Fitting an antibody Fv to a DjlA N-terminal domain-containing protein

The site mixes acidic loops and exposed backbone with helices that carry both hydrophobic and charged side chains. A binder has to cover the nonpolar surface while supplying partners for the polar groups it takes out of water. The target is a co-chaperone DjlA N-terminal domain-containing protein from Microvirgula, or possibly one domain of it. All structures and binding effects here are model predictions, not experimental findings.

Target sequence: MENVMRDYPPNSPEAIARLLTMFMLGDGEAHDHEFDVLDQLHVYDLVGIGRKQFIDVFRTYCNDISDDADQDGAIHLIDRQRVDRLLEDVTERHLRVLVCALAIDLCKADEAMGDGEVALLQHMMRSWNLTLANIEGEFVRS

Starting Fv: VH: EVQLVESGGGLVQPGGSLRLSCAASGFIVSLYIIHWVRQSPGKGLEWVARILAMLDIIRYADSVKGRFTISADTSKNTAYLQMNSLRAEDTAIYYCSRVSFDDGKITQYWGQGTLVTVSS VL: DIQMTQSPILLSASVGDRVTITCRASQDVGNRLAWYQQRTNGSPRLLIYSATILESGVPSRFSGSRSGTDFTLTISSLQPEDEADYYCQQKYRSPFTFGAGTKVEIK

Here is the predicted structure of the unmutated complex.
């Protein structure tokens, strides 16, 4: 199966934004209010990407993955190979810690974060060998 | 073998307190999403609370916010639901359940439930 | 809170019949809907998640579909062991509310 997703530079704001997009979608559809929650949590500033550019990354991701689901009618949003591929786009530990901190904050703040998003967060942290203690001790807000 | 066993239900007066336990076997409770769901003749199935203890991620239904506390104790491999300021409407069978993703697929396990009766 | 309206409340059918249960969400929940089976004196059992995906070990006679905020559980050929209560649940946002249930009886 050919992957039709575009490439972003590793550790770029776009690569991070796409990973957060996958997380926000989980196994369902995303809704407009989630971009407001991102603003409230200062995600755009912390990642170094504008809201408009984040939405462009979001739309591009949705288009890129839309073809993967046609054959089976199955939910294409939680594909283990795709998830693991996107995790590889972020290789710097401090950026992995940032992504996990933002994802935890989203799960705590947003009523629309269901079991799928919580499970993806858990998978991401396991894949990167990060614990809650690591995030709490290493995430620098200054 | 994955098992969930609820306990701690019983008869309690309005305004009282009760602590439910969800004893887990075959898995480490803090590493999985645990839900409490209750069922009563009047309201049917009602979601109560969710925890992923490993990450300290917790949610409550509005009807129990401020009165109930979900927690987990890894050393006893048990999740808890502390129920305070109990009301007659809290009368129900309380289930705990585990949700997991295995190879991209959702799997759930449920306990057999424990009955809570809130009555004068 | 998102209200989930299930119909019918009671359904009586014969073995081999096609059975359809519907669930309407009070607002858009995307595909974040689950269906549960509960037999007499049993605990709930997940049948379908994400509106259309069967949980492992669920017979292929069960299927789910979505049209906007309307969701359908179908049993293509009712079996005796399918006599149970059926519930939908939205998993879009907390509180993750259930429908009131549909009792399926074998004639």

Binder residues are marked HC (heavy chain) or LC (light chain), and unmarked residues belong to the target. Numbering is sequential along each chain. Each mutant is built on, and compared with, the best design so far, called the reference.

The first mutant combines HC Ile33 to Leu, HC Val99 to Leu and LC Arg32 to Leu. Both original HC residues touch Asp115, and HC Ile33 also meets Val118. LC Arg32 pairs with Glu117 and hydrogen-bonds to the backbone of Leu25 and Ala112. Of the two designs, the better predicted binder is the reference, by far. The mutant cannot be placed reliably on the target. Losing the arginine's polar bonds is a plausible cause, but no substitution is isolated.

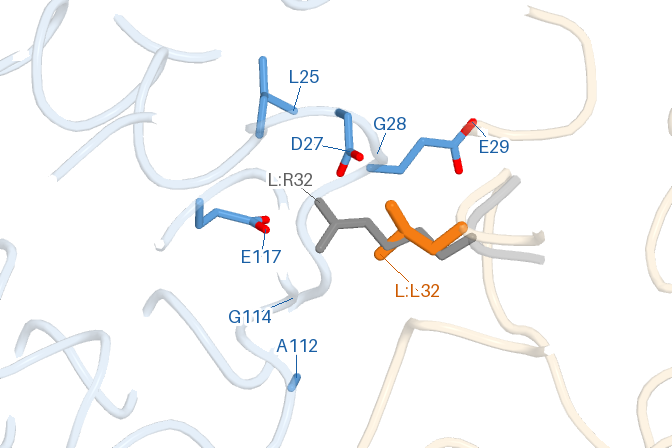
LC Arg32 to Leu near Leu25, Ala112 and Glu117, with the old side chain gray, the new one orange and target residues blue. Dashes in these pictures mark polar contacts in a single prediction; only those that persist from model to model count as bonds in the text.

LC Phe96 to Tyr adds a hydroxyl to a ring resting against Gly114. The computed verdict is detrimental. The tyrosine hydrogen-bonds to the Glu111 backbone and other LC contacts form, but HC Phe101 leaves Asp115 and Gly116, and HC Met54 leaves Gln122. Accommodating the hydroxyl seems to cost HC packing.

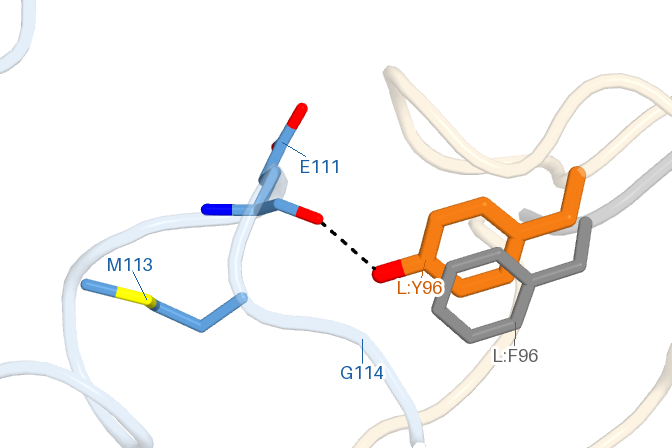
LC Phe96 to Tyr beside Glu111, Met113 and Gly114.

HC Arg50 to Met replaces a residue that forms a salt bridge with Asp115 and a hydrogen bond to the Met113 backbone. The substitution weakens predicted affinity. Methionine holds no lasting contact, probably because it offers neither a charge nor a hydrogen-bond donor to this polar patch.

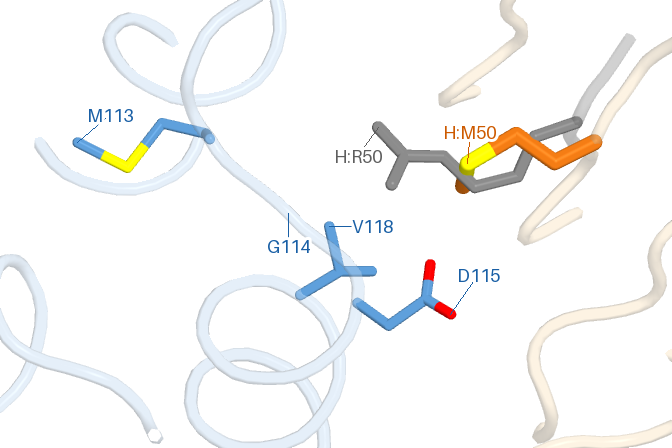
HC Arg50 to Met beside Met113, Asp115 and Val118.

HC Phe101 to Arg changes a CDR-H3 ring lying over Asp115, Gly116 and Ala119. Between mutant and reference, the prediction strongly favors the reference. No dependable binding geometry emerges. Despite the nearby acid, this position likely needs a nonpolar face against the small target residues.

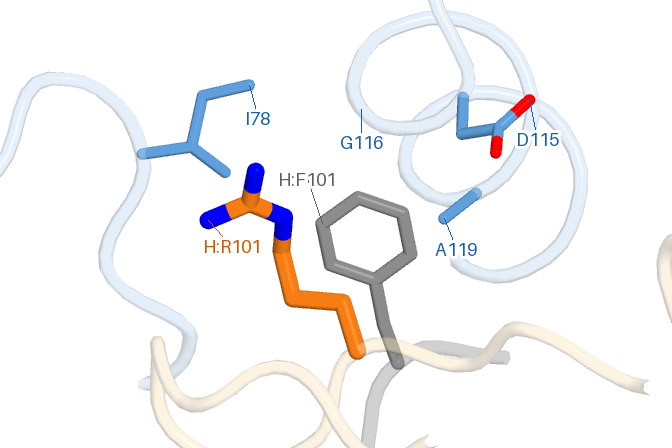
HC Phe101 to Arg beside Asp115, Gly116 and Ala119.

Next come HC Leu52 to Phe, HC Asp56 to Gly and HC Phe101 to Val. The leucine contacts Val118 and Gln122, the aspartate grazes Lys108 and Leu132, and the original ring covers Asp115, Gly116 and Ala119. The combination is modelled as detrimental. The Fv shifts, HC Phe52 meets Met113 and Val118, HC Val101 keeps only Ala119, and the HC Arg50 salt bridge breaks. Losing the CDR-H3 ring may again matter, though its share is unknown.

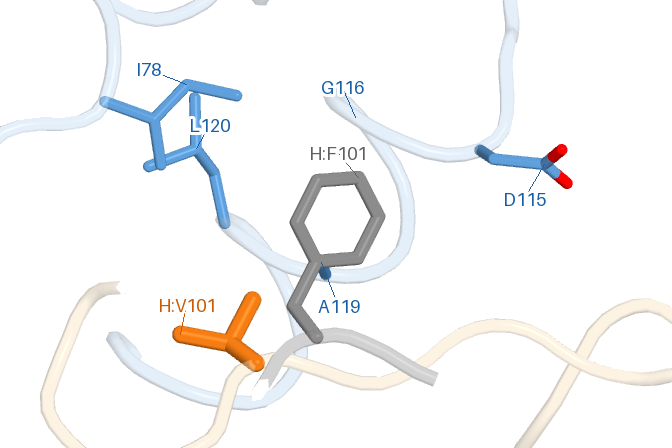
HC Phe101 to Val with Ile78, Asp115, Gly116 and Ala119.

HC Ile33 to His puts a polar ring where isoleucine touches Asp115 and Val118. This leaves expected affinity about as it is, and the starting design remains the reference. In a shifted pose, histidine keeps both contacts and hydrogen-bonds to Asp115, while HC Arg50 loses its bonds to Met113 and Asp115. The gains and losses appear to cancel.

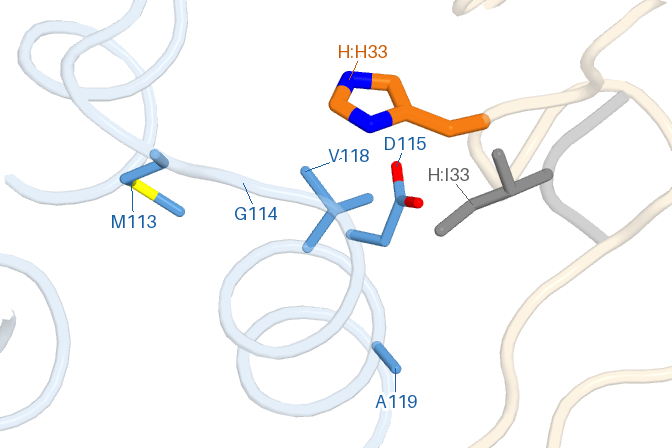
HC Ile33 to His beside Gly114, Asp115 and Val118.

HC Ile34 to Asp alters a CDR-H1 residue with no persistent target contact. Of the two, the better predicted binder is the mutant, which becomes the reference. The aspartate makes no stable contact either, but the Fv moves. HC Leu31 settles against Val118, Leu121 and Gln122, while HC Ile33 leaves Asp115 and Val118, and HC His35 loses its hydrogen bond to Asp115. The benefit is presumably indirect. This position usually faces the antibody core, so a charge here could carry a folding cost.

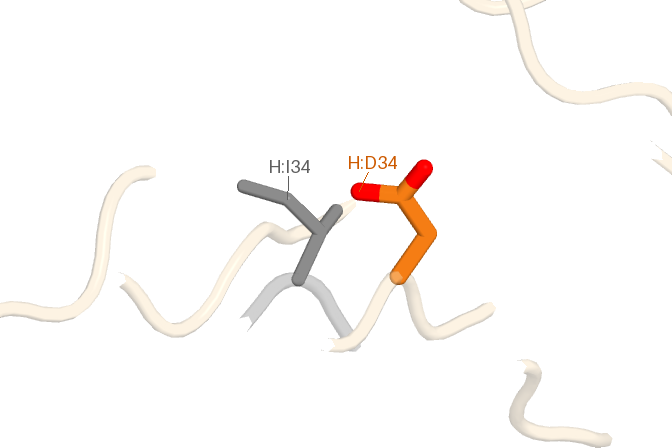
HC Ile34 to Asp, with no target residue near enough to draw.

The next mutant carries HC Ser30 to Asp, HC Gly104 to Leu and HC Ile106 to Leu. The serine only brushes Gln122 and Arg126, the glycine just reaches Arg80, and the isoleucine sits against Asp115 and Ala119. The computed verdict is beneficial, and all three are carried forward. HC Asp30 hydrogen-bonds to Gln122 and pairs with Arg126. HC Leu104 nestles among Ile78, Arg80, Val83, Leu120 and His123, while HC Leu106 retains Asp115. The added hydrophobic burial and the new salt bridge are both plausible contributors.

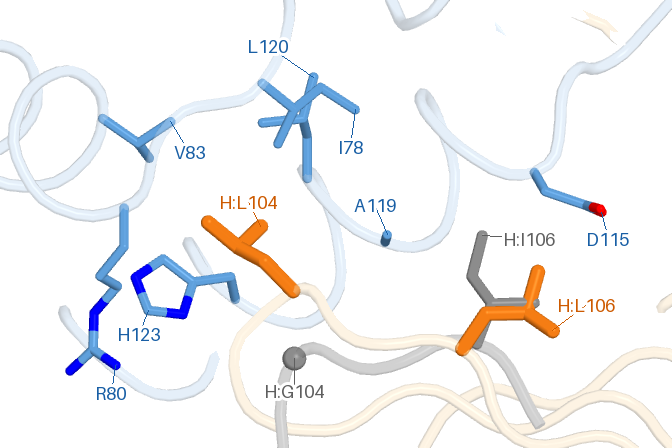
HC Gly104 to Leu and HC Ile106 to Leu with Ile78, Arg80, Val83, Asp115, Leu120 and His123.

HC Ala53 to Pro, LC Gly30 to Ser and LC Phe96 to Tyr change residues that have no regular target contact in this reference. Together they leave predicted affinity essentially unchanged and are not kept. LC Ser30 skims Gly28 and Glu29, the other two stay off the target, and HC Arg59 loses Glu111. The tyrosine may be tolerated now because its position no longer engages the target, although compensation by its companions is possible.

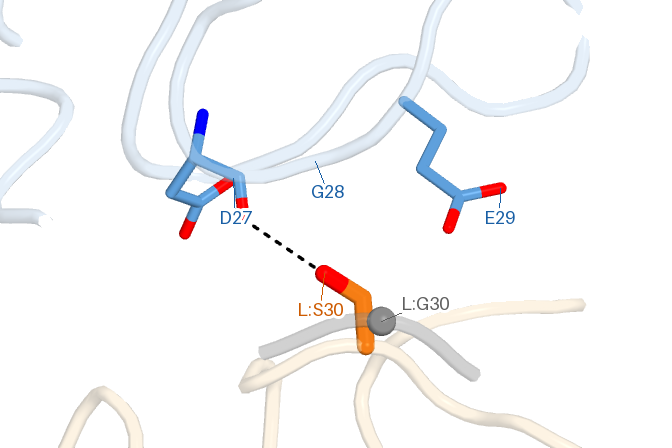
LC Gly30 to Ser beside Asp27, Gly28 and Glu29.

HC Asp30 to Trp, HC Leu104 to Met and HC Leu106 to Phe replace, respectively, the partner of Gln122 and Arg126, the occupant of the Val83 and Leu120 pocket, and a neighbor of Asp115. Of the pair, the reference is expected to bind far better. Tryptophan lies against Met125 and Arg126 without the former polar bonds, methionine misses Leu120, and phenylalanine covers Asp115, Gly116 and Ala119. Extra bulk apparently cannot replace charge pairing and pocket fit, though the individual effects are unresolved.

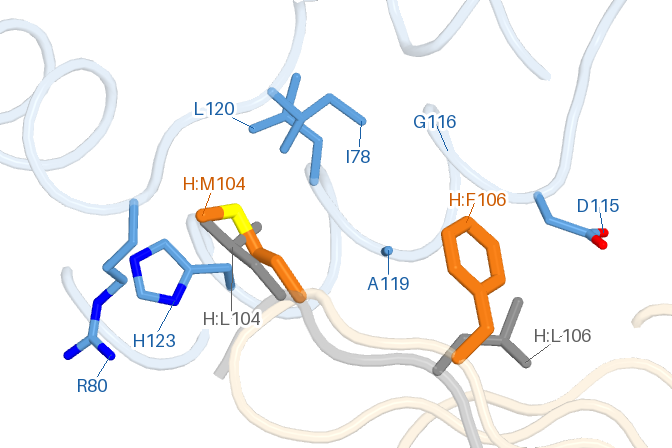
HC Leu104 to Met and HC Leu106 to Phe with Ile78, Arg80, Asp115, Ala119 and Leu120.

HC Ile57 to Val trims a side chain that touches Cys107, Lys108 and Met113. The change is modelled as inconsequential, and the reference stands. Valine keeps Lys108 and Met113, which suggests that reaching Cys107 adds little.

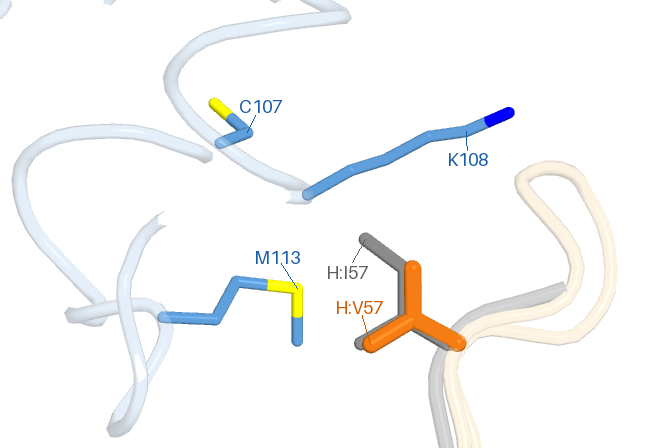
HC Ile57 to Val beside Cys107, Lys108 and Met113.

Another mutant joins HC Ile28 to Thr with HC Asp30 to Ser and HC Leu104 to Gly. The isoleucine has no settled contact, the aspartate holds Gln122 and Arg126, and the leucine fills its pocket. These substitutions greatly weaken predicted affinity. None of the new residues engages the target, and HC Leu31 loses its backbone hydrogen bond with Gln122. HC Leu106 is still present, so the earlier gain probably rests on HC Asp30, HC Leu104 or both, although the threonine could add to this loss.

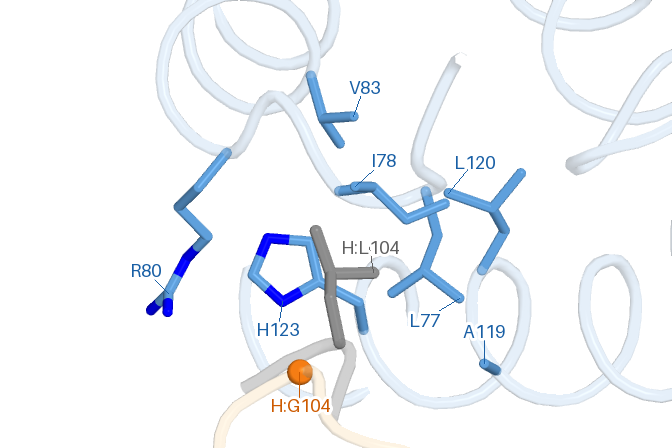
HC Leu104 to Gly with Ile78, Arg80, Val83, Leu120 and His123.

HC Leu106 to Arg places a positive charge where leucine touches Asp115. Neither design is the clearly better predicted binder, so leucine stays. Arginine does form a salt bridge with Asp115. That acid already pairs with LC Lys91, and another partner may only repay the cost of its own desolvation.

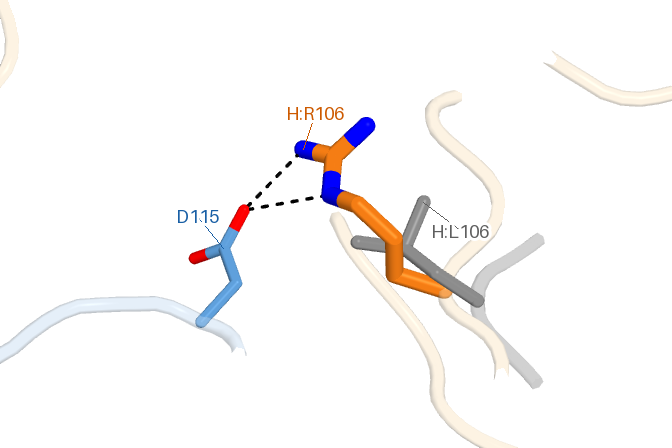
HC Leu106 to Arg beside Asp115.

HC Leu55 to Ile moves the branch point of a side chain lying against the target's Ile104 and Leu132. The computed verdict is neutral, and the reference is retained. Isoleucine reaches the same residues, so this patch seems to accept either shape.

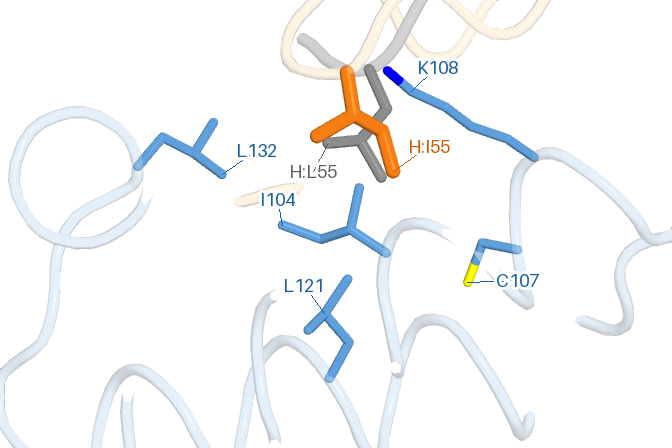
HC Leu55 to Ile with the target's Ile104, Leu121 and Leu132.

The best design overall carries HC Ser30 to Asp, HC Ile34 to Asp, HC Gly104 to Leu and HC Ile106 to Leu. It is predicted to bind far better than the start, and its interface is modelled with confidence.

Final Fv: VH: EVQLVESGGGLVQPGGSLRLSCAASGFIVDLYIDHWVRQSPGKGLEWVARILAMLDIIRYADSVKGRFTISADTSKNTAYLQMNSLRAEDTAIYYCSRVSFDDLKLTQYWGQGTLVTVSS VL: DIQMTQSPILLSASVGDRVTITCRASQDVGNRLAWYQQRTNGSPRLLIYSATILESGVPSRFSGSRSGTDFTLTISSLQPEDEADYYCQQKYRSPFTFGAGTKVEIK

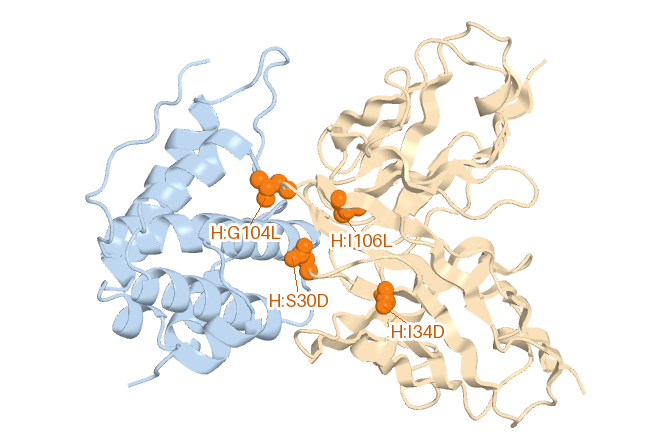
The whole final complex, with the target pale blue, the binder pale orange and side chains that differ from the start as orange spheres.

The predictions favor a binder that covers the target's helices with nonpolar side chains and pairs the charges around them. That means leucine at HC 104 for the pocket around Val83 and Leu120, together with aspartate at HC 30 for Gln122 and Arg126. It also means an aromatic ring at HC 101 over Ala119, and HC Leu31 seated against Val118 and Leu121, an arrangement that appears with HC Asp34. On the acidic side, HC Arg50 and HC Arg59 hydrogen-bond to exposed backbone, while LC Lys91 and LC Arg32 pair with Asp115 and Asp27.

Conservative aliphatic swaps at HC 55 and HC 57 make little predicted difference, as does giving Asp115 a new polar partner. The predictions argue against removing the charge at HC 50 or the ring at HC 101. On evidence from combined substitutions only, they also disfavor making LC 32 hydrophobic, or exchanging the HC Asp30 and HC Leu104 pair for smaller or longer side chains.